Biochemist: What surface does this minibinder cover on its target, the LprI family lysozyme inhibitor from Rosenbergiella collisarenosi?

The target sequence is: MSHTDGYLGYLSCTEKVYQHSEHLLSVSLIDYRNKIEALGDRETVKFFNQNQQDWLNYRDSTCRYLSSSAIKGSDAYTHLYQLCILTENYNRIDFLNRPIPIS

The starting binder is: MTEKEKQLLLLSVQAIKSLLQIESSEEGKDLAITFIEFLSEFIKDDELKDALKKMLEKLKEAVANDDDEEIDKLIEEFEKKVKES

Folding the sequences together gives this model.
Amino acid sequence: MSHTDGYLGYLSCTEKVYQHSEHLLSVSLIDYRNKIEALGDRETVKFFNQNQQDWLNYRDSTCRYLSSSAIKGSDAYTHLYQLCILTENYNRIDFLNRPIPIS
Amino acid sequence: MTEKEKQLLLLSVQAIKSLLQIESSEEGKDLAITFIEFLSEFIKDDELKDALKKMLEKLKEAVANDDDEEIDKLIEEFEKKVKES
């Protein structure tokens, strides 16, 4: 009985951290994209858009792979997936806080 | 502890480390503290549970003092302990 209470709190808090990471990523991406677009260099915008899409694909594939030891749809799967996603999100946010490339 | 439990614990430590590396607000640090509190109740290994609780007490003090360097040190020390378990 008590073991499941600790696990449920851990799952719930993981989801809160995951949602926080998604929100902060969205804000950081908007800010970064505005800075890139302000440069007025269409090629730089194109390269960033491709980089962002490649990162999203990498994140999703990596986290599906890392979570594959658990049954899809289970709480264990969701937990592993959210831990992986939020970690990748925070790492990407760190990248987006760095200076943009300048021409 | 089982290999699955170790993997989950390492993922959780990485998540906390990543959060604290980019988050300087008290809200984000409080979220990390809350996460560690739930993690400490989940851990079954008494030695690691005690180590995490000791780290948490020091982490709360480091957060109160805005000591980002101590925060980083505490997380890295616990991560190392988990890897060596």
């Amino acid at each position: 009985m008590s073991h499941t209470d600790g696990y449920l709190g851990y799952l719930s808090c993981t989801e809160k951290v995951y949602q926080h990471s998604e929100h902060l990523l969205s804000v950081s991406l908007i800010d970064y994209r505005n800075k890139i677009e302000a440069l007025g260099d269409r090629e730089t915008v194109k390269f960033f858009n491709q980089n962002q899409q490649d990162w999203l694909n990498y994140r999703d594939s990596t986290c599906r792979y890392l979570s594959s030891s658990a049954i899809k749809g289970s709480d264990a799967y969701t937990h592993l997936y959210q831990l992986c996603i939020l970690t990748e999100n925070y790492n990407r946010i760190d990248f987006l806080n760095r200076p943009i490339p300048i021409s | 502890m089982t290999e699955k439990e170790k993997q989950l614990l390492l993922l959780s430590v990485q998540a906390i480390k990543s959060l604290l590396q980019i988050e300087s607000s008290e809200e984000g640090k409080d979220l990390a503290i809350t996460f560690i509190e739930f993690l400490s109740e989940f851990i079954k290994d008494d030695e690691l549970k005690d180590a995490l609780k000791k780290m948490l007490e020091k982490l709360k003090e480091a957060v109160a003092n805005d000591d980002d360097e101590e925060i980083d040190k505490l997380i890295e020390e616990f991560e190392k302990k988990v890897k060596e378990s």

Structural biologist: It covers a helical face running from target Tyr7 and Tyr10 past Cys13 and Val17 to Tyr90 and Asp94. The binder's first helix reaches from Tyr10 to Tyr90, and its second lies along the stretch from Tyr7 to His20. All structures and binding outcomes here are computed, not measured.

Biochemist: With the starting design as the parent, what does changing leucine 39 to tyrosine do?

Structural biologist: The variant comes out far behind in the prediction. Leu39, in the binder's second helix, rests against target Tyr10. With tyrosine there, no reliable binding arrangement emerges, perhaps because the larger, polar ring does not fit.

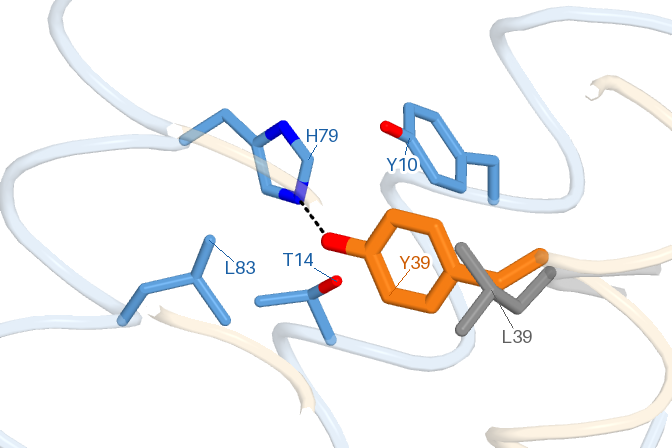
Leucine 39 to tyrosine, with the old side chain gray, the new one orange, and target Tyr10, Thr14, His79 and Leu83 blue. Throughout, dashed lines are the polar contacts of just the one model drawn; the discussion ignores those that don't recur across predictions.

Biochemist: And serine 18 to valine with leucine 19 to phenylalanine, in the first helix?

Structural biologist: The calculation strongly disfavors the pair. Both parent residues touch target Tyr90, and Ser18 hydrogen-bonds to target Asn91. Valine removes the hydroxyl and phenylalanine adds bulk, but the variant cannot be placed with confidence, and neither change can be blamed alone.

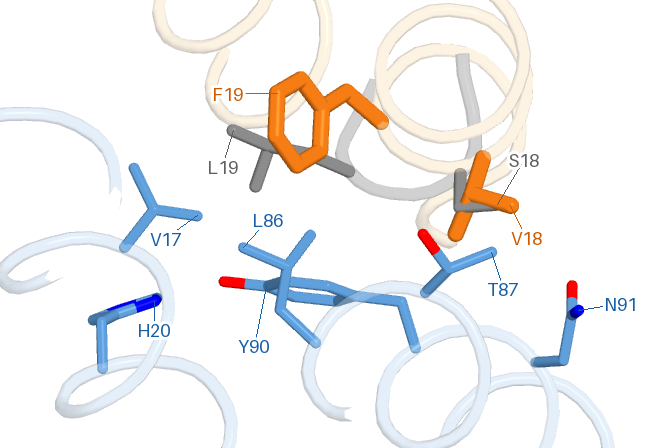
Serine 18 to valine and leucine 19 to phenylalanine, near target Val17, Tyr90 and Asn91.

Biochemist: What about leucine 8 to valine with leucine 19 to lysine?

Structural biologist: That variant is less likely to bind, by the model. In the first helix, Val8 keeps the leucine's contact with target Tyr10 but trades target His79 for Leu80. Lys19 still lies against target Tyr90. Either the shorter side chain or the charge in a hydrophobic spot could be the cost.

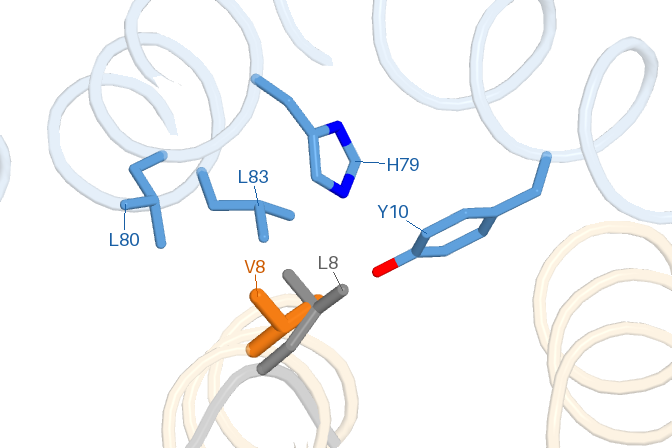
Leucine 8 to valine, with target Tyr10, His79, Leu80 and Leu83.

Biochemist: How does lysine 4 to serine fare?

Structural biologist: It comes out about level with the parent. Lys4, early in the first helix, only grazes target Ser69, and serine makes no lasting contact, so there seems little to lose. Lysine stays.

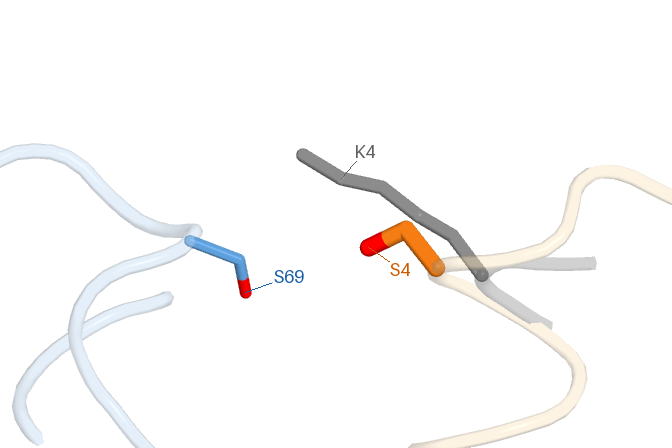
Lysine 4 to serine, beside target Ser69.

Biochemist: And serine 18 to tyrosine with phenylalanine 42 to leucine?

Structural biologist: The calculation has no real preference, so the parent stands. Tyr18 keeps the serine's contact with target Tyr90 and its hydrogen bond to Asn91, and reaches Thr87. In the second helix, Leu42 retains target Tyr7 and Tyr10 and adds Gly6. Losses elsewhere, including binder Ala15 against target Leu86, may offset the gains.

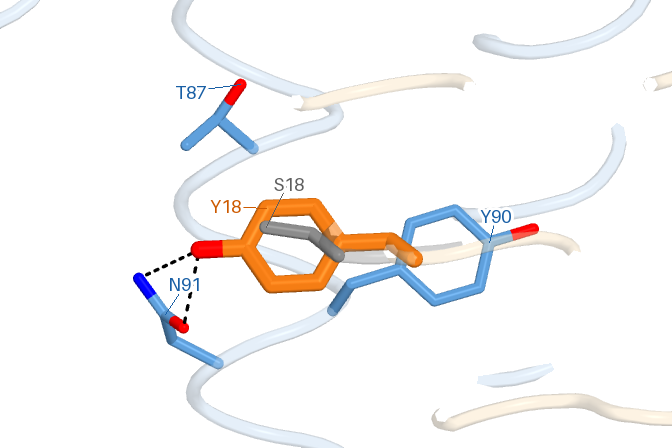
Serine 18 to tyrosine, with target Thr87, Tyr90 and Asn91.

Biochemist: What happens with leucine 11 to histidine and threonine 34 to isoleucine?

Structural biologist: Binding becomes much less likely, by the model. In the parent's first helix, Leu11 brushes target Leu80, Leu83 and Thr87, while Thr34 in the second meets target Cys13. The variant gives no dependable complex. Polar histidine may suit those leucines poorly, though the isoleucine could also matter.

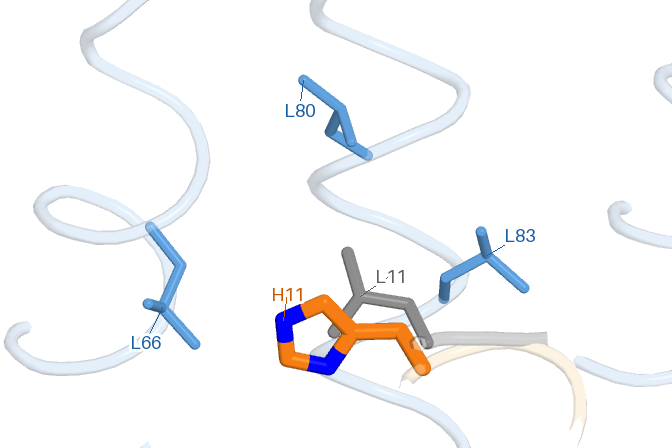
Leucine 11 to histidine, with target Leu66, Leu80 and Leu83.

Biochemist: And serine 12 to glutamine with isoleucine 22 to phenylalanine?

Structural biologist: This pair comes out behind in the prediction. Gln12, in the first helix, preserves the serine's hydrogen bond to target Tyr10 and reaches Leu83. In the loop, Phe22 keeps target Tyr90 and Asp94 but loses Ile93. Binder Leu8 also leaves target Tyr10 and His79, suggesting that the added bulk disturbs the fit.

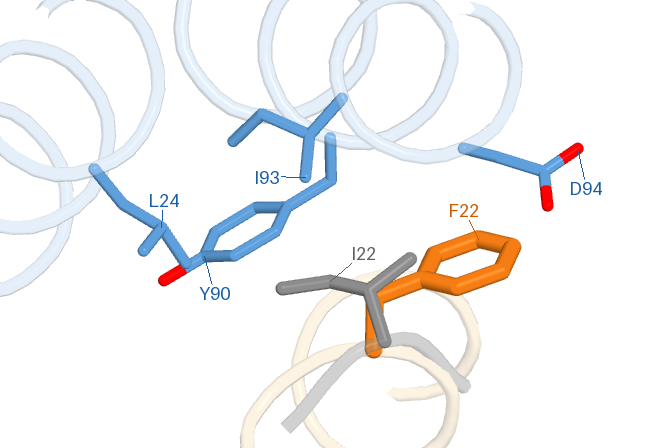
Isoleucine 22 to phenylalanine, with target Leu24, Tyr90, Ile93 and Asp94.

Biochemist: What about glutamate 23 to leucine, in that loop?

Structural biologist: It is heavily disfavored by the calculation. Glu23 skims target His20 and Leu24. Leucine settles against His20, but binder Ala15 loses target Leu86, and binder Ser18 its hydrogen bond to target Asn91. These modest shifts do not explain so large a drop.

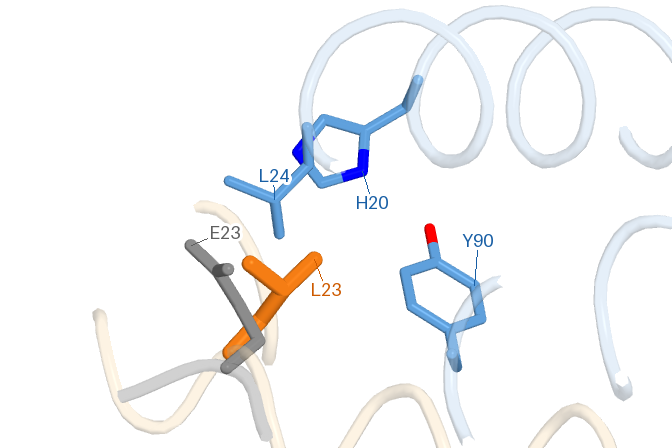
Glutamate 23 to leucine, with target His20, Leu24 and Tyr90.

Biochemist: And leucine 8 to phenylalanine?

Structural biologist: The variant falls behind in the prediction. The ring keeps target His79 but exchanges Tyr10 for Leu80, and the hydrogen bond from binder Ser18 to target Asn91 disappears. Leucine's shape may fit this site better than a rigid ring.

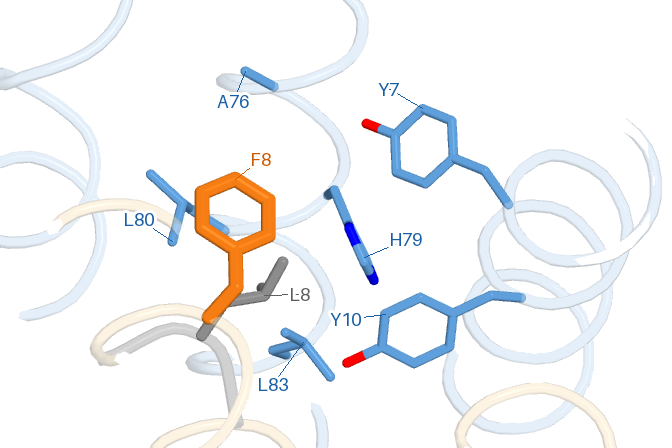
Leucine 8 to phenylalanine, with target Tyr10, His79 and Leu80.

Biochemist: What if leucine 8 to phenylalanine comes with serine 12 to methionine?

Structural biologist: By the model, that is far less likely to bind than the parent. Leu8 and Ser12 both engage target Tyr10 in the parent, whereas the variant has no trustworthy placement. Since phenylalanine alone costs less, methionine seems to add harm, plausibly by removing the serine's hydrogen bond.

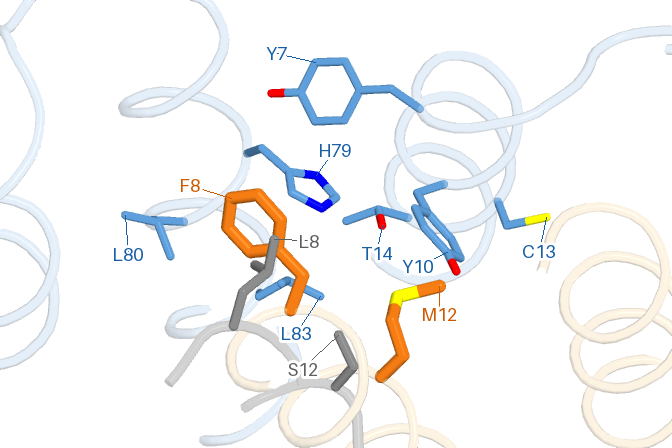
Leucine 8 to phenylalanine and serine 12 to methionine, with target Tyr10, His79 and Leu83.

Biochemist: And phenylalanine 35 to tyrosine with leucine 39 to glutamine?

Structural biologist: They come out far behind in the prediction. From the second helix, Phe35 covers target Tyr10, Cys13, Thr14 and Val17, with Leu39 also against Tyr10. No convincing complex forms in the model. Both changes put polar groups into a largely hydrophobic contact, where shedding water is probably costly.

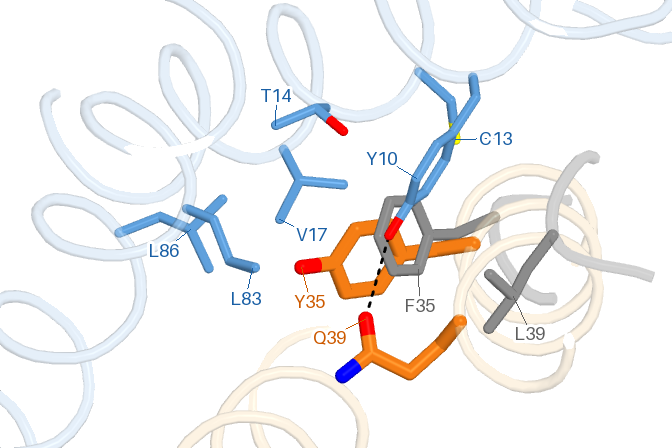
Phenylalanine 35 to tyrosine and leucine 39 to glutamine, with target Tyr10, Cys13, Thr14 and Val17.

Biochemist: What about leucine 11 to methionine?

Structural biologist: The calculation favors it, and it becomes the parent. Where leucine only brushes the surface, Met11 nestles against target Leu80, Leu83 and Cys84, probably because its longer, flexible chain reaches this hydrophobic patch. Binder Gln7 gains a hydrogen bond to the backbone of target Leu66. Binder Ser18 loses its bond to target Asn91, which therefore looks dispensable.

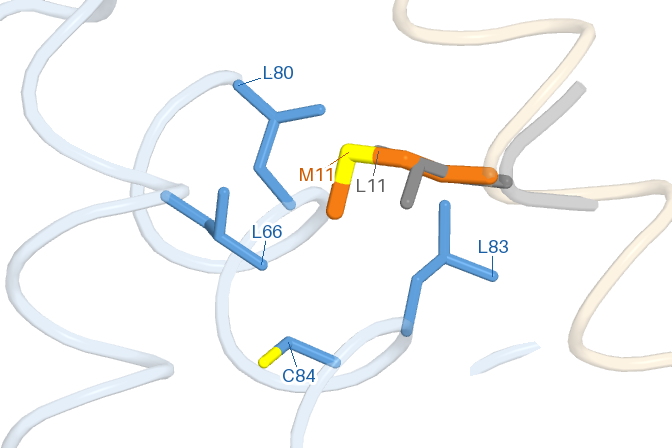
Leucine 11 to methionine, with target Leu66, Leu80, Leu83 and Cys84.

Biochemist: On that parent, what does serine 12 to asparagine do?

Structural biologist: It makes binding less likely, by the model. Asn12 still hydrogen-bonds to target Tyr10 and adds packing against Tyr10 and Leu83. However, binder Leu8 loses target His79, Met11 loses target Cys84, and Gln7 loses its bond to target Leu66. As with glutamine, a larger residue here may displace its neighbors.

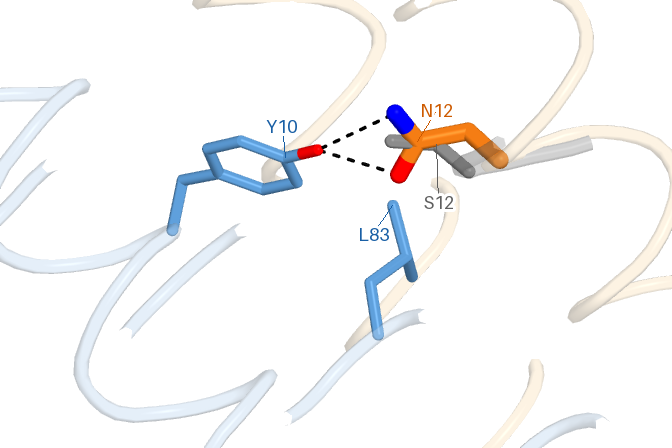
Serine 12 to asparagine, with target Tyr10 and Leu83.

Biochemist: And phenylalanine 38 to serine, in the second helix?

Structural biologist: That variant comes out ahead in the prediction and is the new parent. Phe38 spans target Gly9, Tyr10 and Cys13, whereas serine touches only Cys13, and binder Phe42 now reaches target Gly6. Removing the ring may let the helix sit more comfortably, though the contacts alone do not establish why.

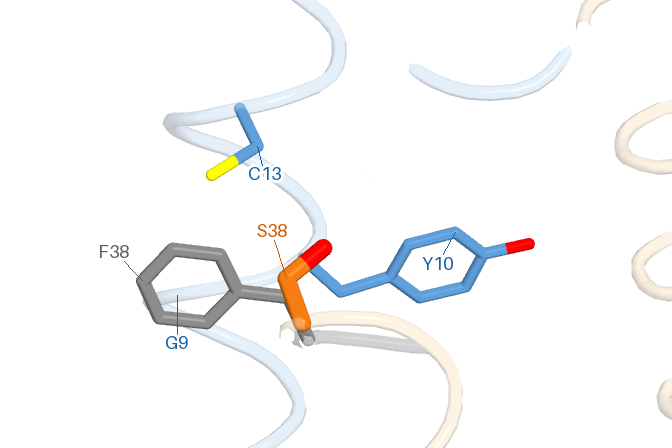
Phenylalanine 38 to serine, with target Gly9, Tyr10 and Cys13.

Biochemist: How about isoleucine 22 to threonine with glycine 28 to glutamine?

Structural biologist: The pair is more likely to bind, by the model, and both changes join the parent. Thr22 gives up target Tyr90 and Ile93 and just grazes Asp94. Gln28, in the second helix, lies against target Tyr90, where glycine has no stable contact. Binder Gln21 also gains a hydrogen bond to target Asn91 and contact with Asp94. This rearrangement may be the benefit, but neither change can be credited alone.

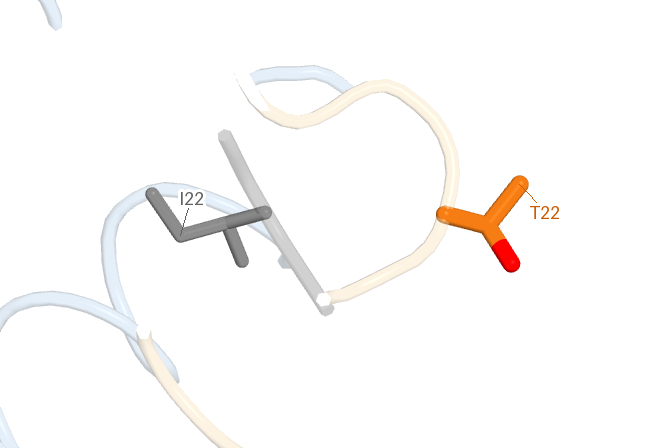
Isoleucine 22 to threonine, with the old binder overlaid on the new pose and no target residue near enough to draw.

Biochemist: And methionine 11 to glutamate with serine 18 to glycine?

Structural biologist: The calculation disfavors them sharply. Glu11 keeps target Leu83 but loses Leu80 and Cys84. Ser18 rests on target Thr87 in this parent, while glycine merely skims Tyr90. A charge on the hydrophobic patch and a helix-loosening glycine could each contribute.

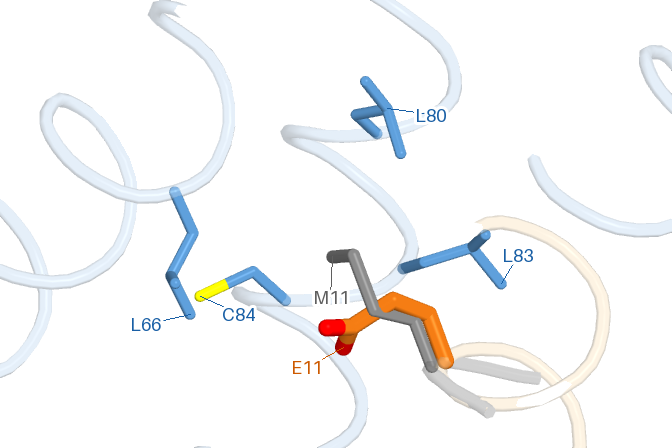
Methionine 11 to glutamate, with target Leu66, Leu80, Leu83 and Cys84.

Biochemist: What does threonine 22 to histidine do?

Structural biologist: The prediction is essentially unchanged, and threonine stays. Either side chain makes only glancing contact with target Asp94, so this loop position now seems peripheral.

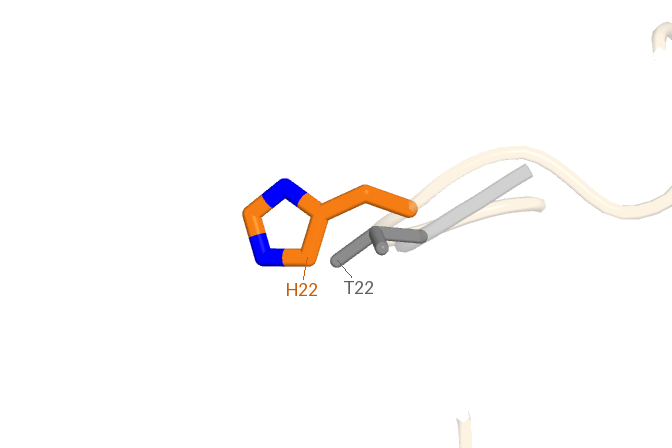
Threonine 22 to histidine, with no target residue close enough to show.

Biochemist: And phenylalanine 42 to alanine?

Structural biologist: It comes out roughly even, so the parent keeps phenylalanine. The ring covers target Gly6, Tyr7 and Tyr10, while alanine retains only Tyr10, which binder Ser38 now also touches. The ring's extra reach apparently adds little.

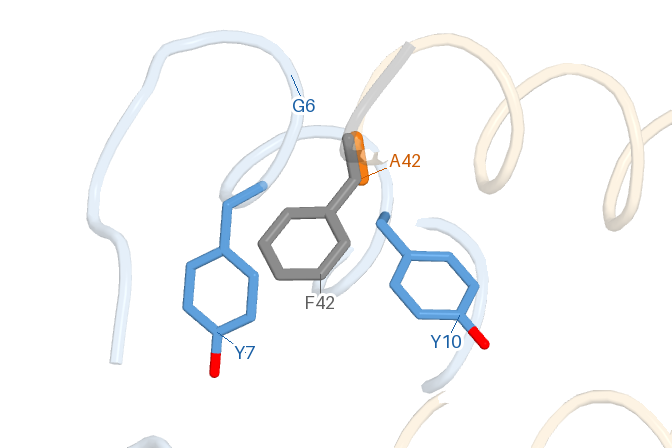
Phenylalanine 42 to alanine, with target Gly6, Tyr7 and Tyr10.

Biochemist: Which design is best overall?

Structural biologist: The one combining leucine 11 to methionine, isoleucine 22 to threonine, glycine 28 to glutamine and phenylalanine 38 to serine. It comes out far ahead of the start in the prediction, with a confidently modelled interface.

Its sequence is: MTEKEKQLLLMSVQAIKSLLQTESSEEQKDLAITFIESLSEFIKDDELKDALKKMLEKLKEAVANDDDEEIDKLIEEFEKKVKES

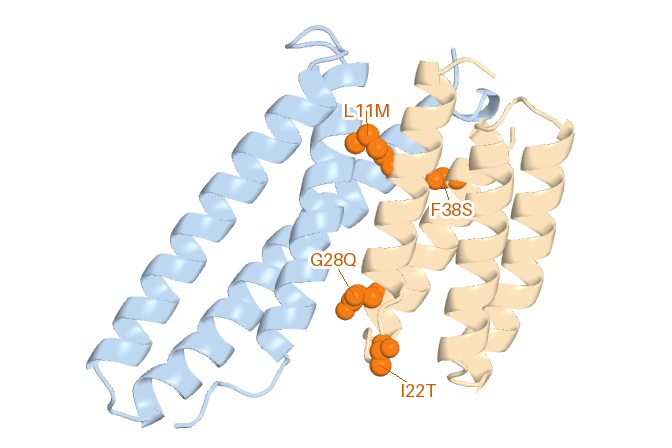
The whole final complex, with the target pale blue, the binder pale orange, and side chains that differ from the start as orange spheres.

Biochemist: So what does this target want from a binder?

Structural biologist: The predictions favor a hydrophobic center, with binder Leu8, Phe35 and Leu39 around target Tyr10, and a flexible Met11 against target Leu80, Leu83 and Cys84. They favor small side chains at binder position 12, where serine hydrogen-bonds to target Tyr10, and at 38, beside target Cys13. Near target Tyr90, they favor keeping binder Leu19 and pairing Thr22 with Gln28, with binder Gln21 and Glu27 hydrogen-bonding to target Asn91 and His20, respectively. Binder positions 4 and 42 tolerate smaller residues.

The calculation disfavors aromatic rings at binder positions 8 and 39, added bulk at 12, and leucine in place of Glu23. Polar or charged replacements at 11, 19 and 35 also look best avoided, though that evidence comes only from paired changes.